# Mutating a nanobody against a Pseudonocardia acyltransferase

The target is the dihydrolipoamide acyltransferase component of the branched-chain alpha-keto acid dehydrogenase complex from Pseudonocardia, or possibly one domain of it.

Target sequence: MSTDIVMPQLGLTMETGILTGWLVQEGATVAQDDPVAEISTDKVEHELVAPADGVITILRPADDEAELPVGTVLARLN

Starting nanobody, numbered sequentially along the chain: QVQLVESGGGLVQAGGSLRLSCAASGITRPIAIMAWYRQDPGKQRALVARIYMSGIAKYDDSVKGRFTISRDNAKNTVHLQMNSLKPEDTAVYYCNARLFGSSEDYWGQGTQVTVSS

In silico complex, binder last:
């Protein structure tokens, strides 16, 4: 089964976030709740965790100039 | 065993510059984040700057525009260029690294920076 890792809504008014860095490599095996990335909203850093176990496929690079809408698929777990 | 070794600290007059360096050895996985922290006597370590493998850097507000963090991924080194130093920048500076897939950080032994007025 595949599971998407998406840009989360961290606040009521949040529309976009920035993917600042990955904490795992392409193809890594991760467990649920393992940190996989860091995201930023209005100078607030947040650790994004794996929602399930799986092998990660990274779909977007970190880019501090790209504001990504809430719900944007960042990676997939299989 | 992962080991972080800092260098470049010292005594400098206010308005001067220093360049801190940190070399990581014993690295078995790529380093996701390298960072510099500072510690004042009796206080907890505080983040000064961090840099991701991608080159994206984040800074504490008090050092923005004065300090620049950089890393060399091939050599597993991180540098902190410290310009326009102020007496309040006096602290022990620690190198920090987080490897891919690790929840644990690695720390250096620290290097003293002293800025005299």
């Amino acid at each position: 089964m595949s599971t998407d890792i998406v840009m989360p809504q961290l606040g009521l008014t949040m529309e976009t976030g920035i993917l600042t860095g990955w904490l795992v490599q392409e193809g890594a095996t991760v467990a649920q709740d393992d940190p996989v990335a860091e995201i930023s909203t209005d100078k607030v850093e947040h650790e994004l965790v794996a929602p399930a176990d799986g092998v990660i496929t990274i779909l977007r690079p970190a880019d501090d100039e790209a504001e990504l809408p809430v719900g944007t698929v960042l990676a997939r777990l299989n | 065993q992962v080991q972080l070794v800092e260098s470049g600290g010292g005594l400098v007059q206010a308005g001067g510059s220093l360049r801190l360096s940190c070399a990581a050895s014993g690295i078995t996985r790529p380093i996701a984040i390298m960072a510099w922290y500072r510690q004042d006597p009796g206080k907890q370590r505080a983040l000064v700057a961090r840099i991701y493998m991608s080159g994206i850097a984040k800074y504490d507000d008090s050092v923005k525009g004065r300090f620049t963090i950089s890393r060399d991924n091939a050599k597993n080194t991180v540098h902190l260029q410290m310009n326009s130093l102020k007496p309040e920048d006096t602290a022990v500076y620690y190198c920090n690294a987080r490897l891919f897939g690790s929840s644990e950080d690695y720390w250096g032994q620290g290097t003293q920076v002293t800025v005299s007025s």

All structures and outcomes here are computed rather than measured, so they are plausible but unverified predictions.

## Contacts across the three binding loops

Step 1 applies A32→K + R98→E to the starting nanobody, the initial baseline, and is predicted to be very harmful. In the baseline, A32 of CDR1 rests against target L23, and R98 of CDR3 forms a salt bridge with target E47. The mutant has no reliable placement on the target. A charged lysine beside a hydrophobic leucine and a glutamate facing another glutamate are both plausible causes.

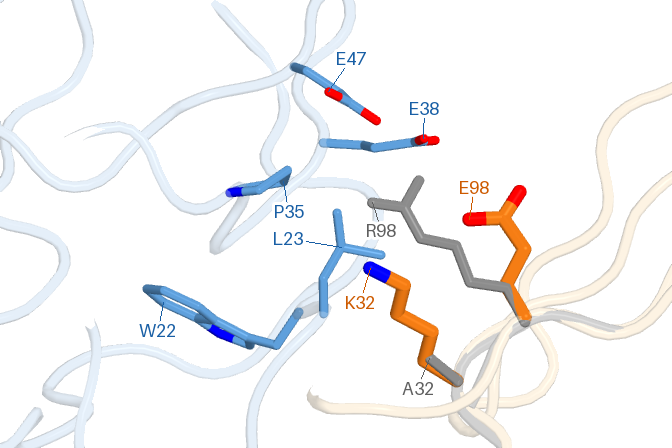
A32→K + R98→E overlaid on the baseline pose near target L23 and E47, with old side chains gray, new ones orange and target residues blue. These views use one predicted model apiece and draw its polar contacts as dashes; only those that persist from model to model count as bonds in the text.

In step 2, P30→V is predicted to weaken binding. The CDR1 proline lies against target Q25, whereas with valine the binding pose becomes uncertain. The two residues are similar in size, so proline's restraint on the backbone may be what matters.

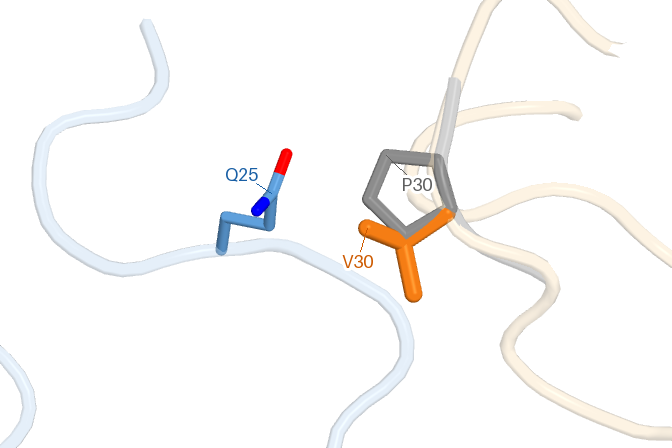
P30→V overlaid on the baseline pose beside target Q25.

Step 3, G101→L, is computed to be unfavorable. This CDR3 glycine makes a backbone-to-backbone hydrogen bond with target L23, and the leucine variant cannot be positioned with confidence. Such a close approach of two backbones may leave little room for a side chain.

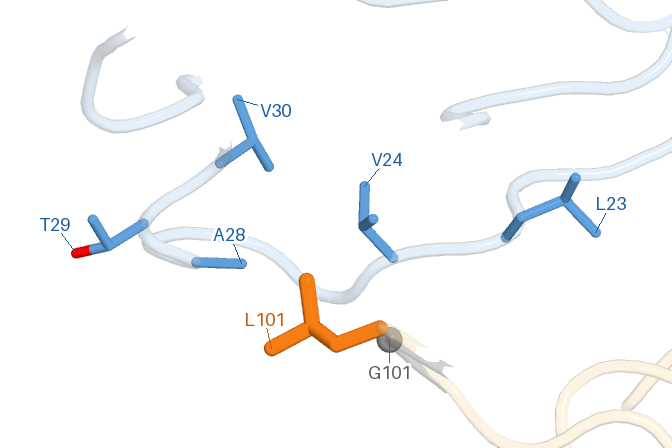
G101→L with target L23, V24 and A28.

With R50→Y + Y52→H in step 4, predicted affinity is much lower. Both original CDR2 residues engage target E38, R50 through a salt bridge and Y52 through a hydrogen bond. The tyrosine also lies across target T20, G21 and E38. The mutant, whose pose is unresolved, gives up a positive charge and shortens an aromatic side chain, and either could be costly.

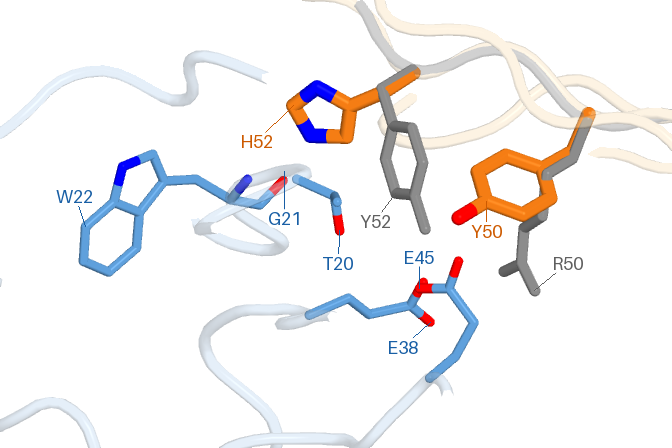
R50→Y + Y52→H overlaid on the baseline pose near target T20, G21, E38 and E45.

Step 5, P30→Y + R98→L, is predicted to diminish binding sharply. No dependable pose shows what replaces the proline's contact with target Q25 or the arginine's bridge to target E47. Leucine cannot form that bridge, but replacing the proline is already unfavorable in step 2, so both mutations may contribute.

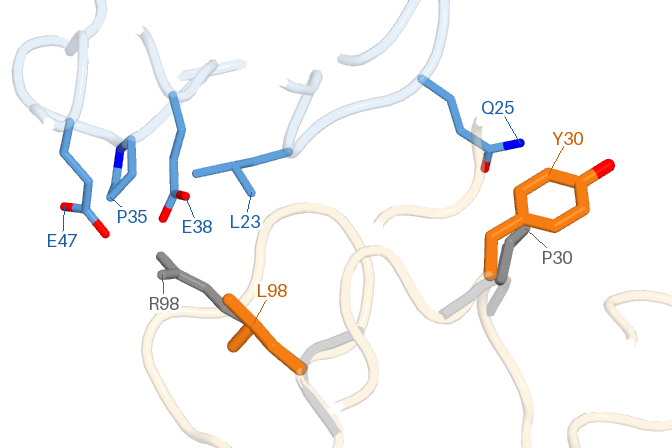
P30→Y + R98→L overlaid on the baseline pose near target L23, Q25 and E47.

## Around the target's glutamates

In step 6, R50→K + D105→E is predicted to strengthen binding greatly. Where the arginine pairs only with target E38, the lysine forms salt bridges with both E38 and E45. Binder position 105, in CDR3, has no persistent target contact before or after. Lysine's compact charged tip may fit better between the two carboxylates, although neither mutation is tested alone. Both enter the baseline.

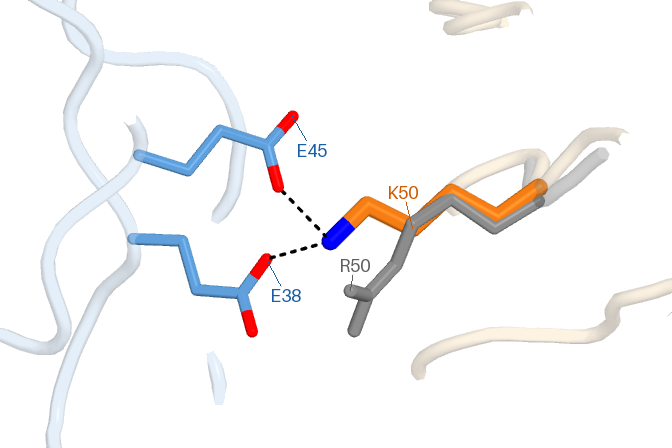
R50→K with target E38 and E45.

Step 7, K50→S, is computed to be highly unfavorable. Serine is short and neutral, so it cannot reproduce the bridges to target E38 and E45, and the complex loses its well-defined arrangement. This suggests that the acidic pair needs a positive charge with enough reach.

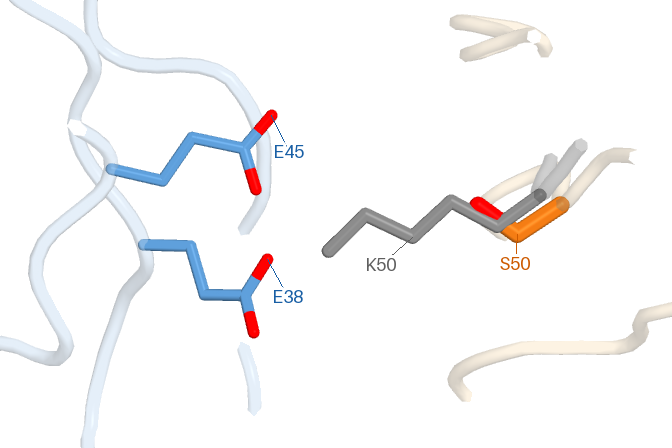
K50→S with target E38 and E45.

Step 8 makes R98→Y, and predicted affinity is lower. In the current baseline, the arginine touches target L23 as well as pairing with target E47. Tyrosine keeps the leucine contact but loses the salt bridge, which implies that packing supplies only part of what this position offers.

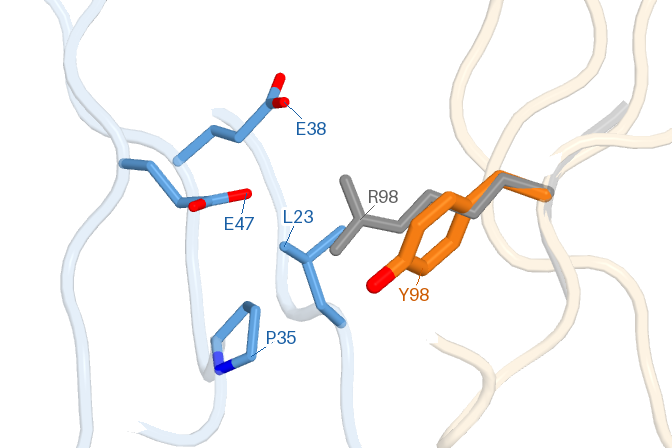
R98→Y with target L23, P35, E38 and E47.

## Along the target from T20 to Q25

In step 9, F100→W is predicted to be very harmful. The CDR3 phenylalanine covers target L23, V24 and Q25, while the tryptophan variant finds no convincing pose. Its larger, rigid double ring may be hard to accommodate against this loop.

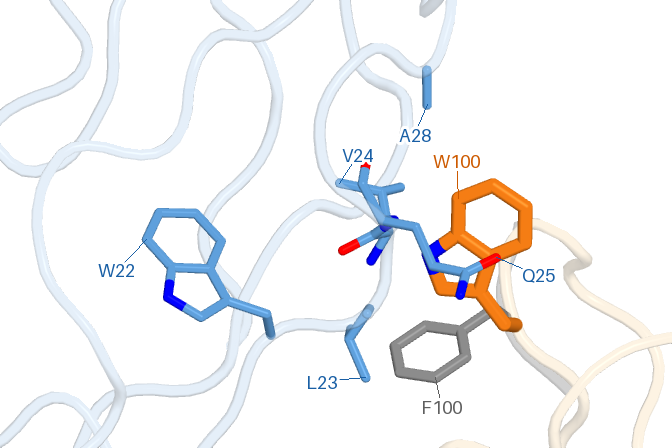
F100→W overlaid on the baseline pose near target L23, V24 and Q25.

Step 10, Y52→D + G101→D, is predicted to weaken binding severely. Baseline Y52 lies over target T20, G21 and E38, here hydrogen bonding to both T20 and E38, and binder G101 bonds to the backbone of target L23. The mutant's contacts are uncertain. One aspartate removes the ring and may repel target E38, while the other may disturb the backbone pairing.

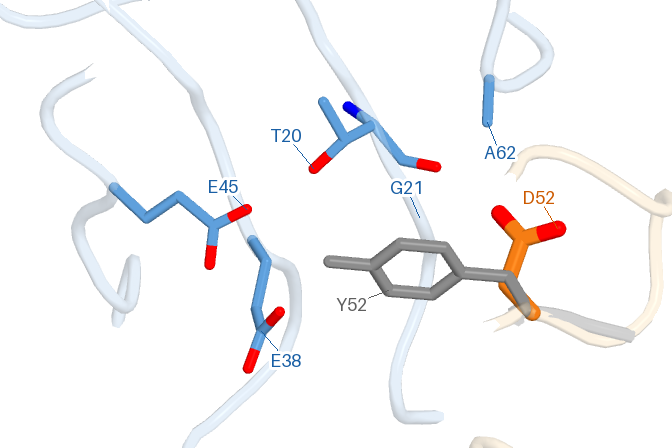
Y52→D overlaid on the baseline pose near target T20, G21 and E38.

Step 11, F100→M, is predicted to boost binding. Methionine meets the same target residues as phenylalanine, L23, V24 and Q25, so no new partner explains the gain. A slim, flexible hydrophobic chain may follow this surface more closely than a ring, which would also fit the tryptophan result. M100 joins K50 and E105 in the baseline.

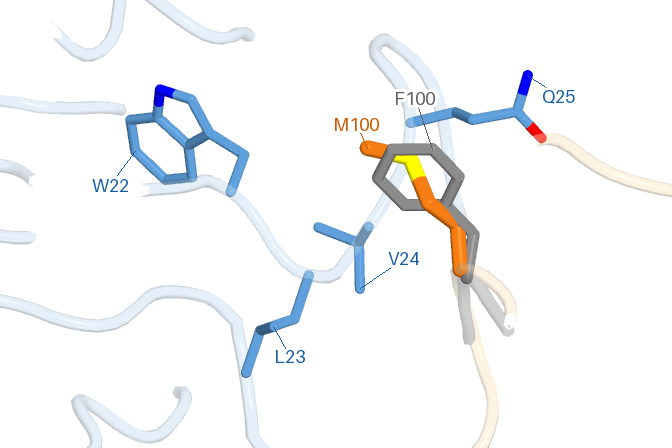
F100→M with target W22, L23, V24 and Q25.

For Y52→L + S54→Y in step 12, predicted affinity is far lower. Leucine cannot make the tyrosine's hydrogen bond to target E38 or lay a flat ring over target T20 and G21. The second mutation puts a bulky group where the small CDR2 serine hydrogen bonds to the backbone of target T20. Either could be disruptive, and the resulting pose is too doubtful to interpret.

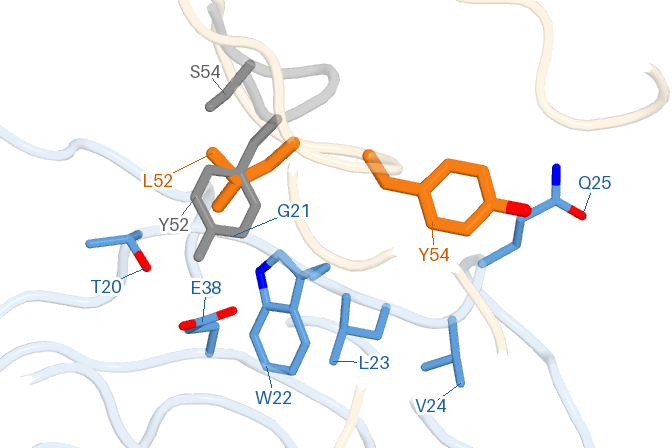
Y52→L + S54→Y with target T20, G21 and E38.

Step 13, I33→L + K58→D, is computed to be strongly unfavorable. In the baseline, I33 of CDR1 sits against target L23 and K58 of CDR2 hydrogen bonds to target S40. The mutant cannot be placed reliably. Reversing a charge near an acidic surface is a likely problem, though leucine's different branching could also spoil the packing.

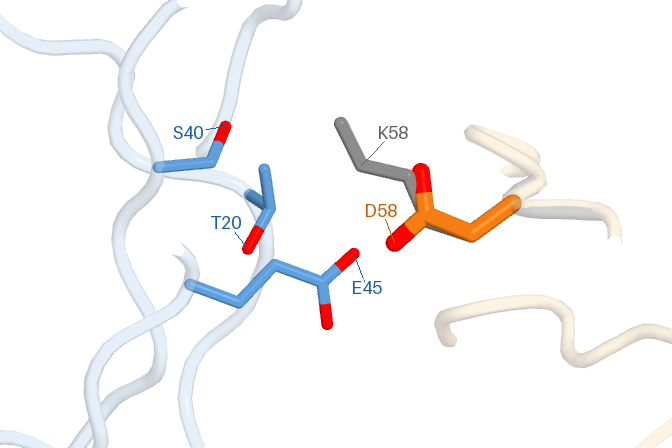
K58→D overlaid on the baseline pose near target T20, S40 and E45.

In step 14, Y52→L + G101→P is predicted to diminish binding greatly. The tyrosine's ring and its hydrogen bond to target E38 are removed again, and no clear pose emerges. Proline restricts the backbone and has no amide hydrogen, so it may also upset the pairing with target L23. The two effects cannot be separated here.

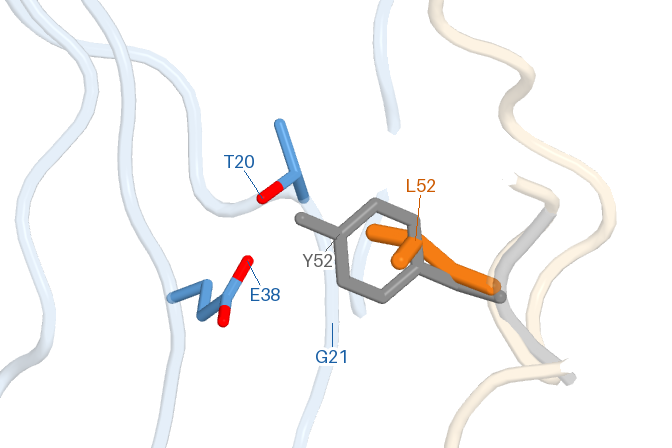
Y52→L overlaid on the baseline pose near target T20, G21 and E38.

Step 15, G101→W, is predicted to be highly harmful. Tryptophan retains the backbone hydrogen bond with target L23 and adds packing against target V24 and Q25, so the contacts do not explain the loss. Together with step 3, it suggests that glycine's small size or backbone freedom is worth more than extra contact.

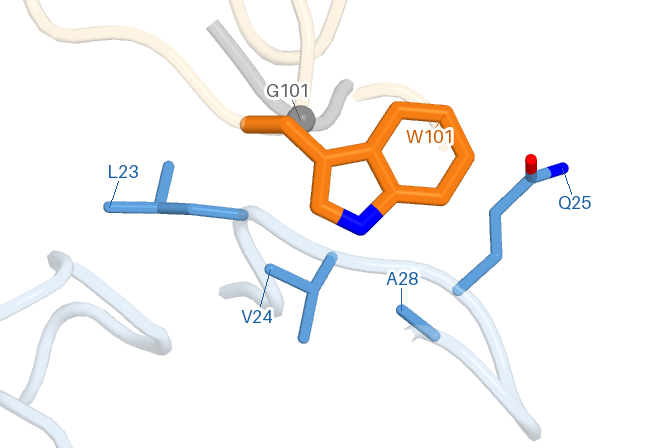
G101→W with target L23, V24, Q25 and A28.

Step 16 combines I33→S + R98→F, and predicted affinity is much lower. Serine offers little of the hydrophobic surface that isoleucine presents to target L23, and phenylalanine has no charge to pair with target E47. Both losses could matter, but the mutant's placement is too uncertain to say more.

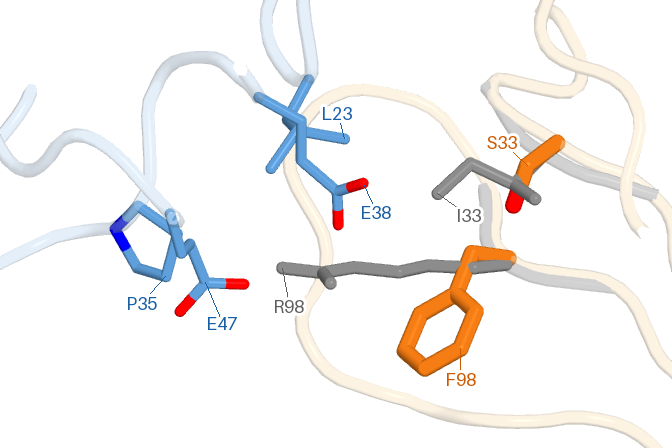
I33→S + R98→F overlaid on the baseline pose near target L23 and E47.

## The tip of CDR2

In step 17, M53→D is predicted to be helpful. Neither side chain makes a lasting contact with the target, so direct interactions do not account for the result. Aspartate may suit a solvent-facing position or favor a useful loop shape. D53 is carried into the baseline.

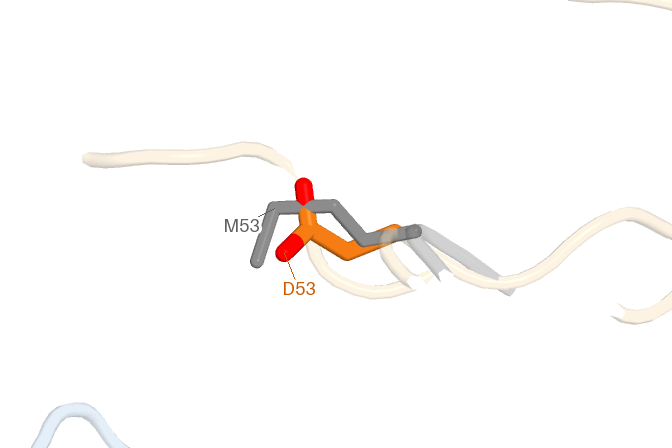
M53→D, with no target residue close enough to be drawn.

Step 18, I56→S, is predicted to weaken binding. Isoleucine spans target T20 and the target loop residues A62, D63 and D64. Serine touches only D64, to which it also hydrogen bonds, while binder S54 picks up a hydrogen bond to the backbone of target T20. These polar gains apparently fail to repay the lost packing.

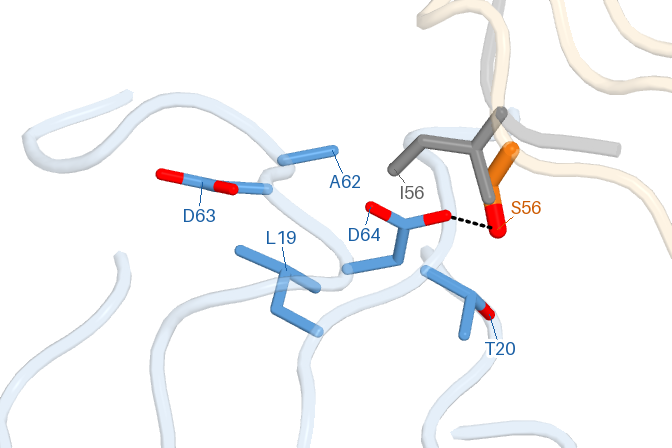
I56→S with target T20, A62, D63 and D64.

In step 19, I56→T is computed to be unfavorable. Threonine keeps contact with target D64 but loses T20, A62 and D63. It branches near the backbone as isoleucine does, so branching alone seems insufficient. Both substitutions point to a need for isoleucine's longer nonpolar reach.

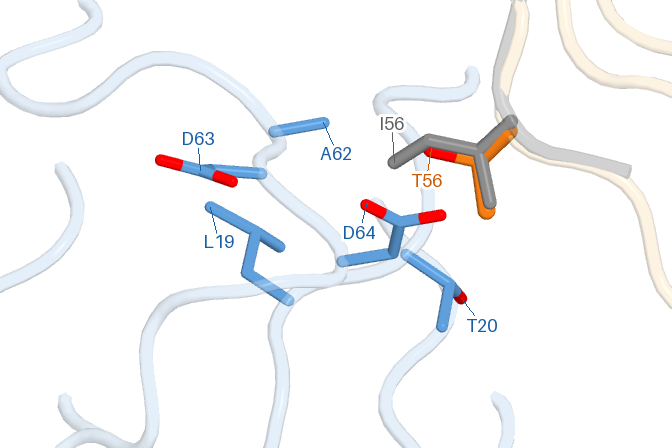
I56→T with target T20, A62, D63 and D64.

## The whole interface

The best design carries R50→K + M53→D + F100→M + D105→E. Its predicted affinity is far higher than that of the starting nanobody, and its interface is modelled with confidence.

Final sequence: QVQLVESGGGLVQAGGSLRLSCAASGITRPIAIMAWYRQDPGKQRALVAKIYDSGIAKYDDSVKGRFTISRDNAKNTVHLQMNSLKPEDTAVYYCNARLMGSSEEYWGQGTQVTVSS

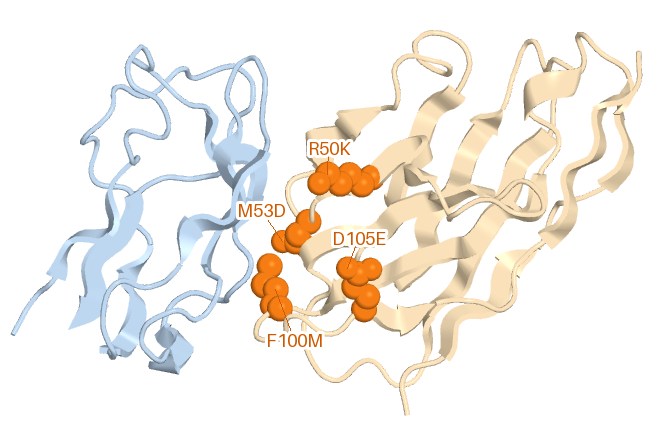
The whole final complex, with the target pale blue, the binder pale orange and the side chains that differ from the start as orange spheres.

The predictions favor a binder that meets the target's glutamates with positive charge: lysine at 50 for target E38 and E45, and arginine at 98 for target E47. Around target L23, V24 and Q25 they favor modest nonpolar side chains, with flexible methionine at 100 and proline at 30, alongside glycine at 101 for the backbone hydrogen bond. In CDR2, isoleucine at 56 suits the span from target T20 to D64, and aspartate is preferred to methionine at 53 despite making no steady contact.

Binder Y52, which combines ring packing with a hydrogen bond to target E38, also appears worth keeping, as do binder A32 and I33 against target L23, although these three are only mutated alongside other positions. The predictions argue against acidic residues facing the target's glutamates, neutral residues at 50 or 98, added bulk at 100 or 101, and small polar side chains at 56.